Minibinder mutants against a Bacillus cereus group exonuclease domain-containing protein

Target sequence: MNLLKDTKLKIKTSINKMFIARNQFVILDTETTGLTLRDQIIEISVIDLTGKILLNSLVKPTINIPAEAASIHGITNEMVHYAPSWKAIYKELREVTAGKILLIYNAEFDIGMIENTCIASKIEFKKSKSKCIMKMYADYVDSKRWISLSDATELTIEHRAVADCFAVLELLQQLKNNQID

Starting binder sequence: SFEEEVEKAIKKLGLHIRKSSIKESIELLKNLGLSKEVLEEMLRVVKNSDYPGKEMMAFIIEEVLEQMQ

Structure prediction before any mutation:
């Protein structure tokens, strides 16, 4: 048995354990105004491993959404004009993620954006435990390079938070069910 | 301006690559119709940045530049 096959087996076993202990895990995804420390979350979704939506909301940012960002995810300034503040959404996020491990495709990005948005809203950021599904998938296929969610799932990704959460759930289910000789 | 064009293109590419395939991202960048000079400056800025996904962005920009030759 080669090292890649052993790694795939370990990862598949880890995923099976997640689904057995499914009440300890949630999947999270965000859409943002941009990529930097000065950018903010404008959409956030959380689902559980049964596919139940626990949170799915637009967020009113304290800055404008640049046209180039809207061209990717379709979220405009008009759409978020009456959306809840981050303060209200973060309270709900804390409630639905309490005591759980966040499964996130590229976790460092989304966790960083949660922190950035907390700073912009002058509220205290409390870091949750997370597991990066992008890094796990890269190990599964023995890639040293970033693999997009679209490449990993072979899906066309909508760039909308709830749909992309379901894409992550599908990836985990595919890896759980994959044959490893 | 040149600088604004570069900045807007980097932001669009960077947000796109978060989740979209390499193939779709190459097509997005090609469809922006950017000059070689803009693409070269994008590459320089991205390589010297702390942007998430900068290595993938650089790869895509290099691929588009190569196809222009």
């Amino acid at each position: 048995m080669n090292l890649l096959k052993d790694t795939k087996l370990k990862i598949k076993t880890s995923i099976n354990k997640m689904f057995i202990a499914r009440n300890q895990f949630v999947i999270l995804d965000t859409e943002t105004t941009g990529l930097t420390l000065r950018d903010q979350i404008i959409e956030i979704s959380v689902i559980d491993l049964t596919g139940k939506i626990l949170l799915n909301s637009l967020v009113k940012p304290t800055i404008n959404i640049p046209a180039e960002a809207a061209s990717i995810h379709g979220i405009t300034n008009e759409m978020v004009h009456y959306a809840p503040s981050w303060k209200a959404i973060y309270k709900e996020l804390r409630e639905v993620t309490a005591g759980k491990i966040l499964l996130i495709y590229n976790a460092e990005f989304d966790i960083g954006m949660i922190e950035n948005t907390c700073i912009a809203s002058k509220i205290e950021f409390k870091k949750s435990k997370s597991k990066c599904i992008m890094k796990m998938y890269a190990d599964y296929v023995d890639s040293k390079r970033w693999i997009s969610l679209s490449d990993a799932t072979e899906l066309t990704i909508e760039h909308r938070a709830v749909a992309d959460c379901f894409a992550v759930l599908e990836l985990l289910q595919q890896l759980k069910n994959n044959q490893i000789d | 301006s040149f600088e604004e064009e570069v900045e807007k293109a980097i932001k669009k590419l960077g947000l796109h690559i978060r989740k979209s395939s390499i193939k779709e991202s190459i097509e997005l960048l090609k469809n922006l119709g950017l000059s070689k000079e803009v693409l070269e400056e994008m590459l320089r800025v991205v390589k010297n940045s702390d942007y998430p996904g900068k290595e993938m962005m650089a790869f895509i920009i290099e691929e588009v530049l190569e196809q222009m030759q």

All structures here are computed, and every verdict on binding comes from a predicted score for the interface, not a measurement.

1. I22V and M56F were tested together on the starting binder, the first template. I22 grazed target R145 and D151, and M56 lay against target W146. The pair was predicted to be neutral and was dropped. V22 made a backbone hydrogen bond to D151, and F56 took over the W146 contact, apparently without benefit from its ring.

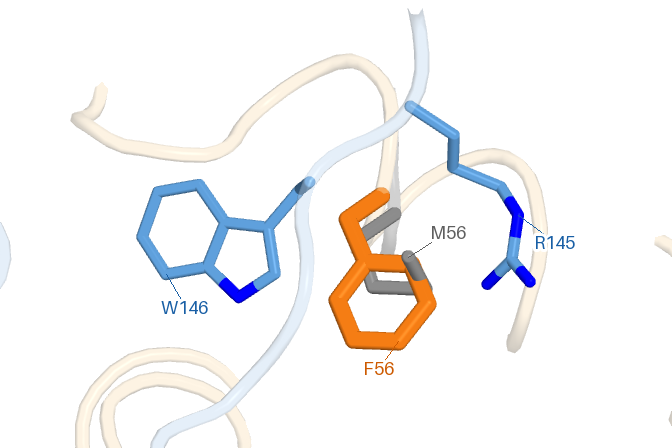
M56F near target R145 and W146, with the old side chain gray, the new one orange and target residues blue. In every panel, a dashed line is a polar contact in that particular model; the text goes by what most predictions agree on, which may be fewer bonds.

2. K12M changed a helix 1 lysine that rested on target E68 and I72. Predicted affinity was higher, and the mutant became the template. M12 touched only E68, while binder K19 and Y51 picked up target L149 and L35. The helix may have settled differently, but the contacts offered no clear explanation.

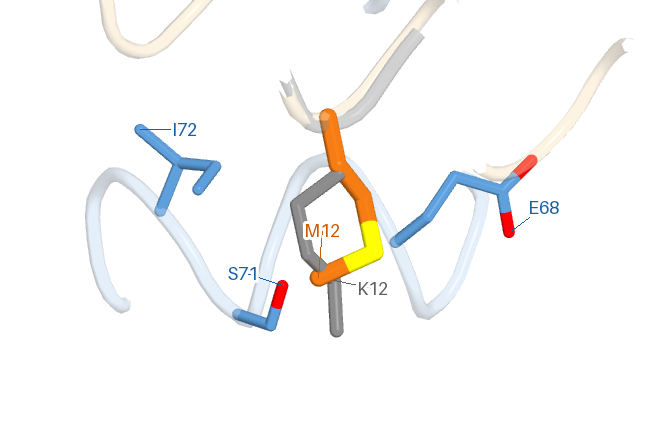
K12M with target E68, S71 and I72.

3. K19L replaced the helix 1 lysine that formed salt bridges with target D29, E31 and D164 and backbone hydrogen bonds with S148, L149 and S150. The mutation was predicted to weaken binding severely and was discarded. The binder could no longer be placed confidently, probably because leucine left three clustered carboxylates without a positive partner.

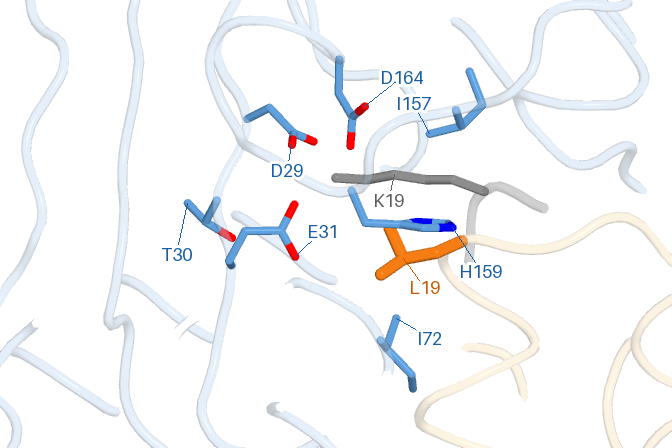
K19L with target D29, E31, D164 and neighbors.

4. I22E altered a helix 2 residue that only brushed target D151. The modelled interaction got stronger, so this became the template. E22 formed a salt bridge with target R145 and a backbone hydrogen bond to D151. A polar side chain likely suited this charged patch better than isoleucine.

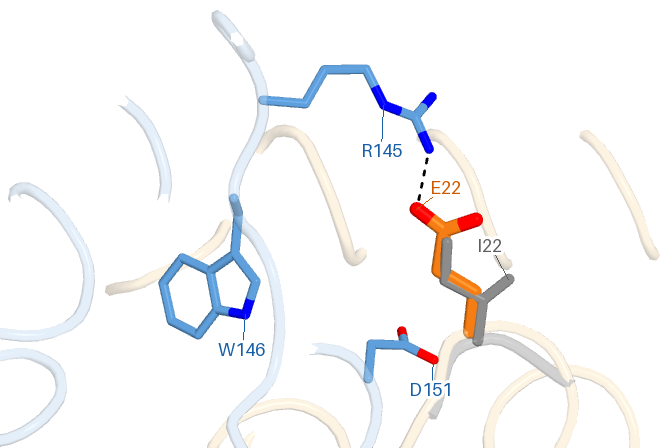
I22E with target R145, W146 and D151.

5. K19Y was combined with F59Y. K19 engaged the target's acidic cluster, while F59 in helix 4 lay just within reach of target R145. The mutant scored far below the template, which was retained. No reliable complex was modelled. Given K19L, losing the positive charge was the likely cause, although F59Y was not tested alone.

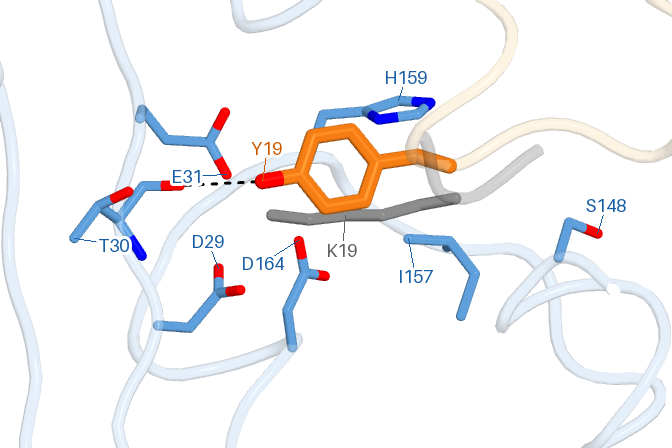
K19Y with target D29, E31, D164 and neighbors.

6. L15T and Y51V shortened two residues: L15 in helix 1, nestled among target G34, L35, A69 and I72, and the loop residue Y51, which also touched L35. Predicted affinity was much lower, and neither was kept. The binder's position became uncertain. Both mutations may have removed nonpolar packing around L35, but their effects could not be separated.

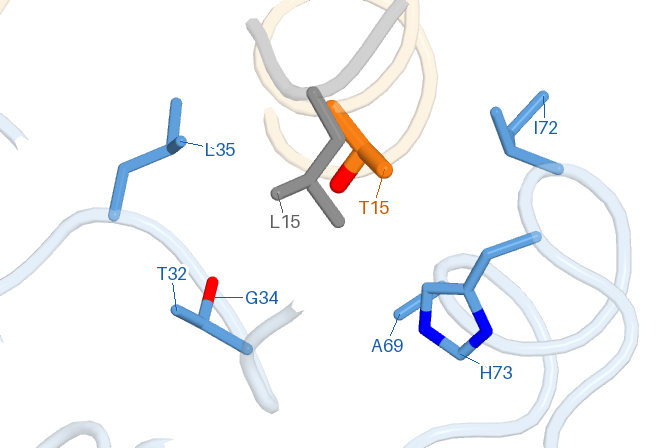
L15T with target G34, L35, A69 and I72.

7. E22F and Y51F came next. E22 paired with target R145, and Y51 leaned on target L35. Together they were predicted to be strongly deleterious, and the template stood. F22 kept the backbone bond to D151 but had no salt bridge, and F51 made only marginal contact with L35 and T36. Binder P52 also lost L35, and I17 lost its backbone bond to target W146. Either mutation could have been responsible.

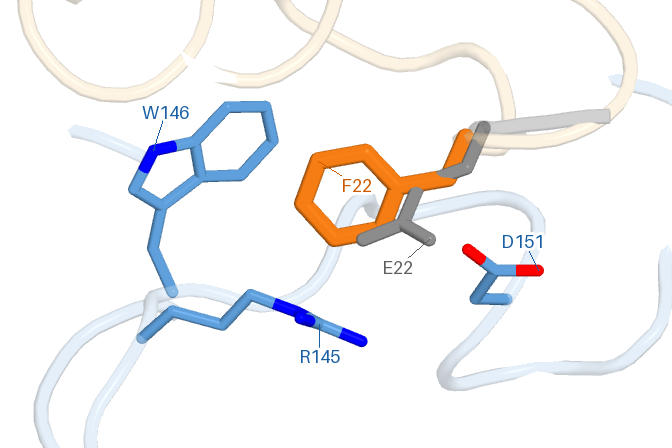
E22F with target R145, W146 and D151.

8. L15Y put an aromatic residue where leucine contacted target G34, L35, A69 and I72. It was predicted to weaken binding and was not adopted. Y15 hydrogen-bonded to target E31 and the T32 backbone and reached H73, but left G34 and A69. Binder K11 lost its salt bridge to target E68, and Y51 lost L35. The new polar bonds apparently did not make up for a poorer fit.

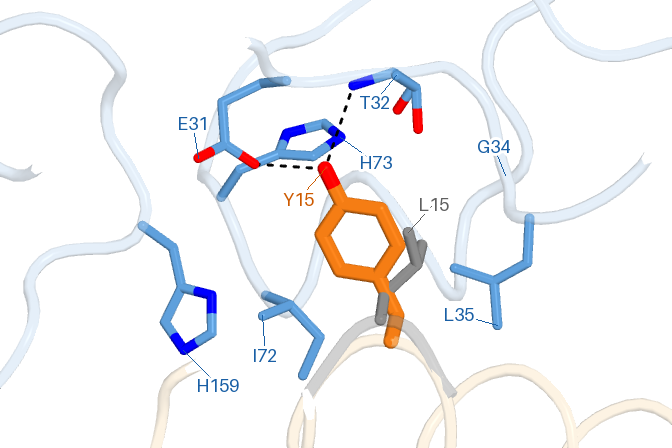
L15Y with target E31, T32, L35, I72 and H73.

9. F2M and F59E replaced two phenylalanines. F2 in helix 1 had no lasting target contact, and F59 skimmed target R145. The mutant scored above the template and replaced it. M2 stayed off the interface, whereas E59 gave R145 a second salt bridge alongside binder E22. That pairing plausibly explained the gain, though a contribution from F2M could not be excluded.

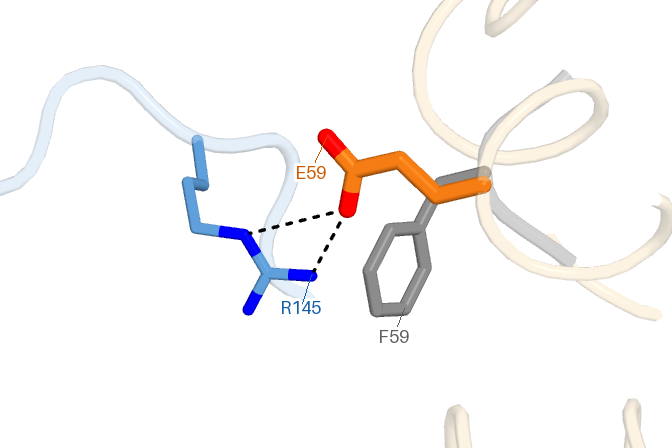
F59E with target R145.

10. L15M substituted a flexible, unbranched chain for the leucine against target G34, L35, A69 and I72. The modelled interaction got weaker, so leucine stayed. M15 touched the same four residues, but binder M12 and L28 lost the contacts they had by then made with I72. The site seemed to favor leucine's shape as well as its hydrophobicity.

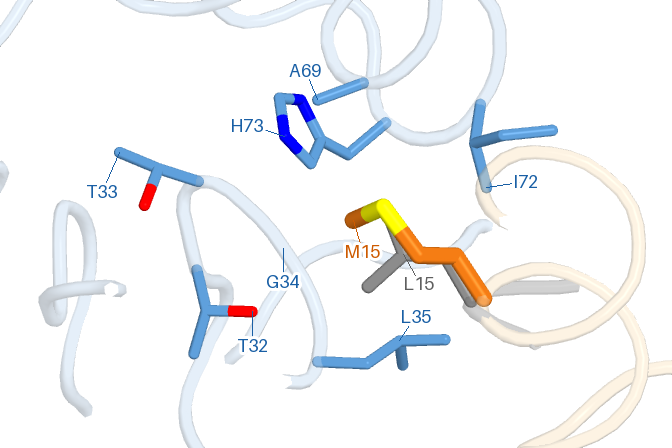
L15M with target G34, L35, A69 and I72.

11. K11R was paired with the reversion M12K in helix 1. K11 touched target G34 and P66 and formed a salt bridge with E68, while M12 contacted E68 and I72. Predicted affinity was about the same, leaving the template in place. Both new residues kept these contacts, with R11 adding a hydrogen bond to the target T33 backbone and K12 one to S71. Binder L28 lost I72. R11 may have offset the loss of methionine, or M12 may have mattered less in this background.

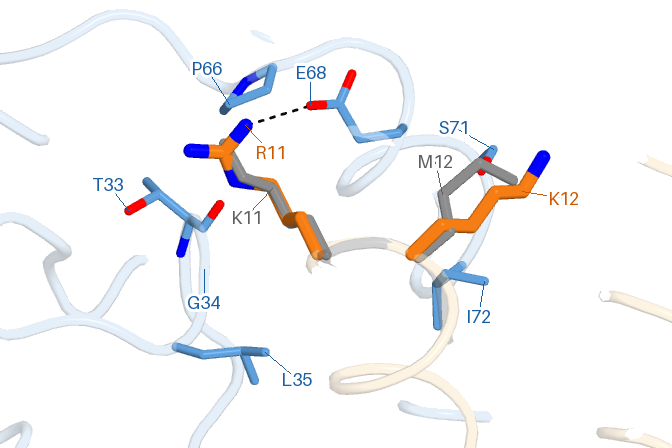
K11R and M12K with target T33, P66, E68, S71 and I72.

12. K19R exchanged the lysine bridging target D29, E31 and D164 for another basic residue. The mutation was predicted to be neutral, and lysine was retained. R19 paired with D29 and D164, traded E31 for D110, and hydrogen-bonded to the target Y105 backbone. The backbone bonds to S148, L149 and S150 survived. Together with K19L and K19Y, this suggested that positive charge was the main requirement.

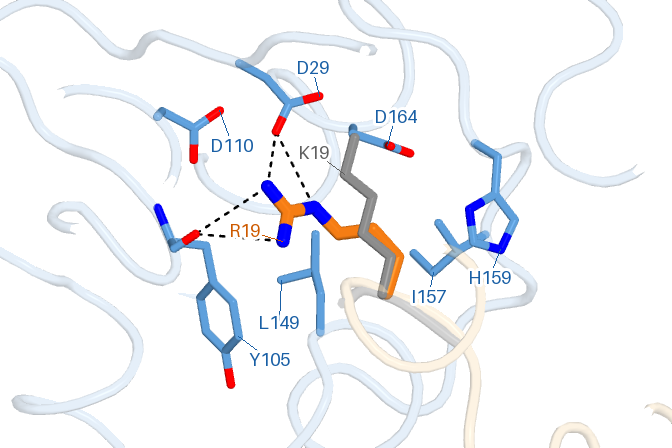
K19R with target D29, Y105, D110 and D164.

13. K11L and I17S both fell in helix 1. K11 contacted target G34, P66 and E68, and I17 lay on target W146 and hydrogen-bonded to it through the backbone. The pair was predicted to strengthen binding and was carried forward. L11 retained G34 and P66, binder K8 took over the salt bridge to E68, and S17 merely grazed target S148. Leucine may have suited the nonpolar surface by P66, but neither mutation was isolated.

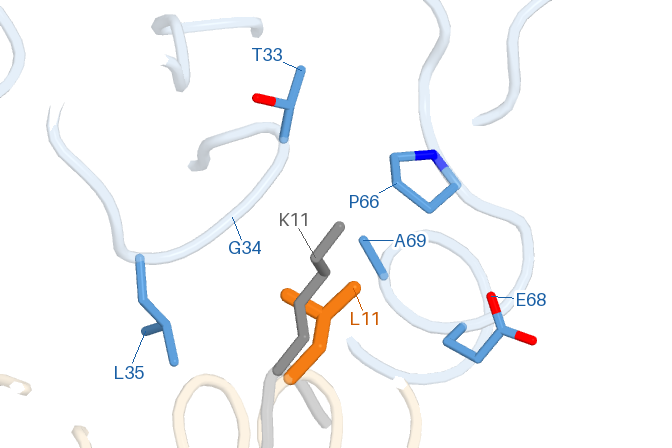
K11L with target G34, P66 and E68.

14. M56S shortened the helix 4 methionine resting on target W146. The mutant scored level with the template and was set aside. S56 still touched W146. As with M56F, the size of this side chain appeared to matter little.

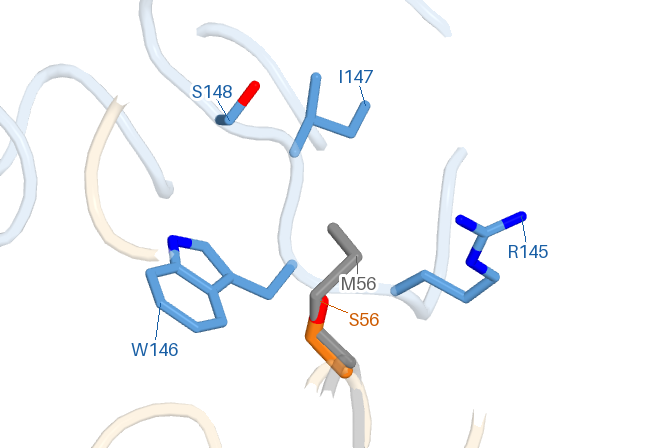
M56S with target W146 and neighbors.

15. L15W introduced an indole where leucine met target G34, L35, A69 and I72. Predicted affinity fell sharply, and the template was unchanged. W15 spread onto target E31, T32 and H73 but lost A69. Binder L11 lost G34, Y51 lost L35, and K19 lost its hydrogen bond to the target T30 backbone. The ring was probably too bulky to let its neighbors seat properly.

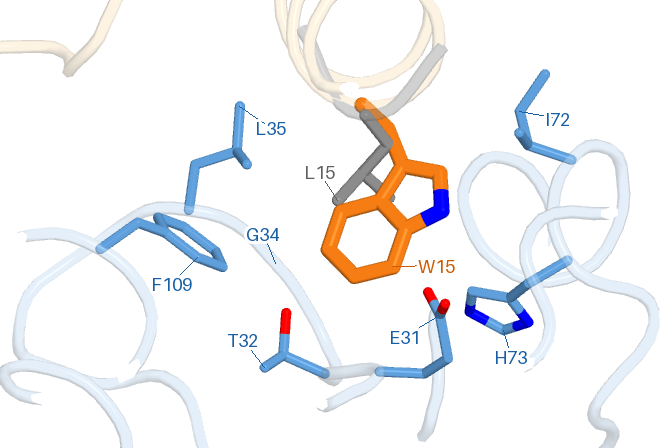
L15W with target E31, T32, G34, L35, I72 and H73.

16. S17A accompanied the charge reversal E22K. S17 was in slight contact with target S148, and E22 paired with target R145. The modelled interaction was essentially unchanged, and neither was adopted. A17 brushed W146 and S148, while K22 kept only the backbone bond to D151. The E22 salt bridge thus seemed dispensable here, perhaps because binder E59 was available to R145, although S17A could have masked a loss.

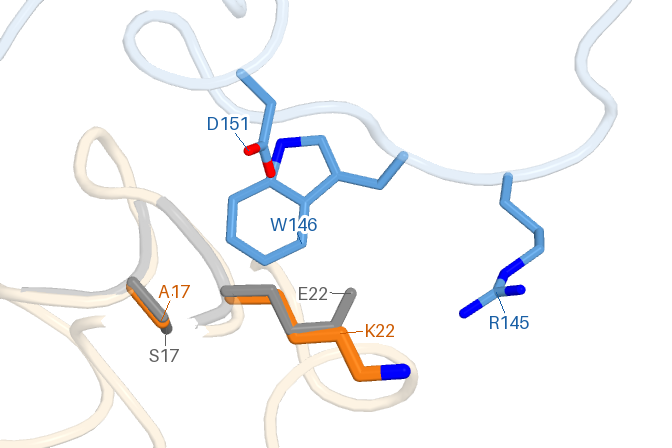
E22K and S17A with target R145, W146 and D151.

17. S20W enlarged a loop serine that hydrogen-bonded to target H159 and, through its backbone, to S148. It was predicted to be deleterious and was dropped. W20 kept the S148 bond, bonded to the I157 backbone and lay against I157 and H159, but lost the H159 hydrogen bond. Binder K19 also lost its backbone bond to target L149, suggesting that the large ring disturbed this key neighbor.

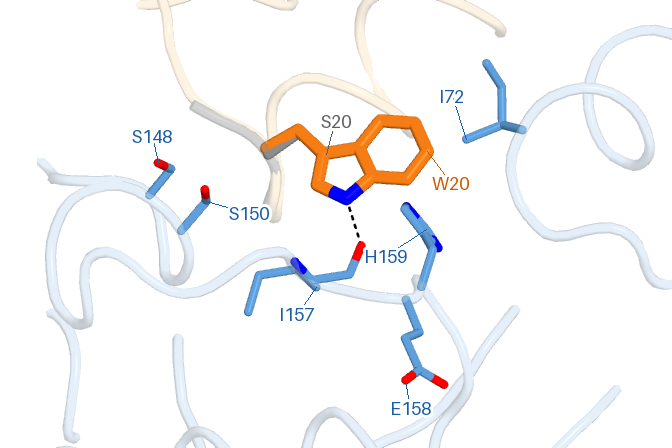
S20W with target S148, I157 and H159.

The best design was mutant 13, carrying F2M, K11L, K12M, I17S, I22E and F59E. It scored far above the starting binder, with a confidently predicted interface.

Final binder sequence: SMEEEVEKAILMLGLHSRKSSEKESIELLKNLGLSKEVLEEMLRVVKNSDYPGKEMMAEIIEEVLEQMQ

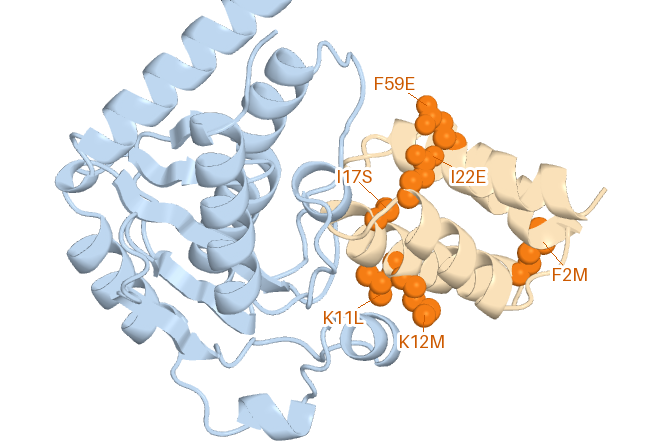
The final complex, with the target pale blue, the binder pale orange and side chains that differ from the start as orange spheres.

Above all, the predictions favored a basic residue at binder position 19, lysine or arginine, in the target's acidic cluster around D29 and D164. Leucine was preferred at position 15, against target G34, L35, A69 and I72, and serine over tryptophan at position 20. Binder R18 paired with target D110, and Y51 covered L35, but neither was varied alone.

At the edges, the models favored glutamates at binder positions 22 and 59 near target R145, and nonpolar residues at 11 and 12 along target P66, E68 and I72. These preferences were less firm, since several arose in double mutants and basic residues were also tolerated at 11, 12 and 22. Position 56 accepted both small and large side chains. The predictions argued against an uncharged residue at 19, aromatics or methionine at 15, and bulk at 20, even where a larger side chain reached more of the target.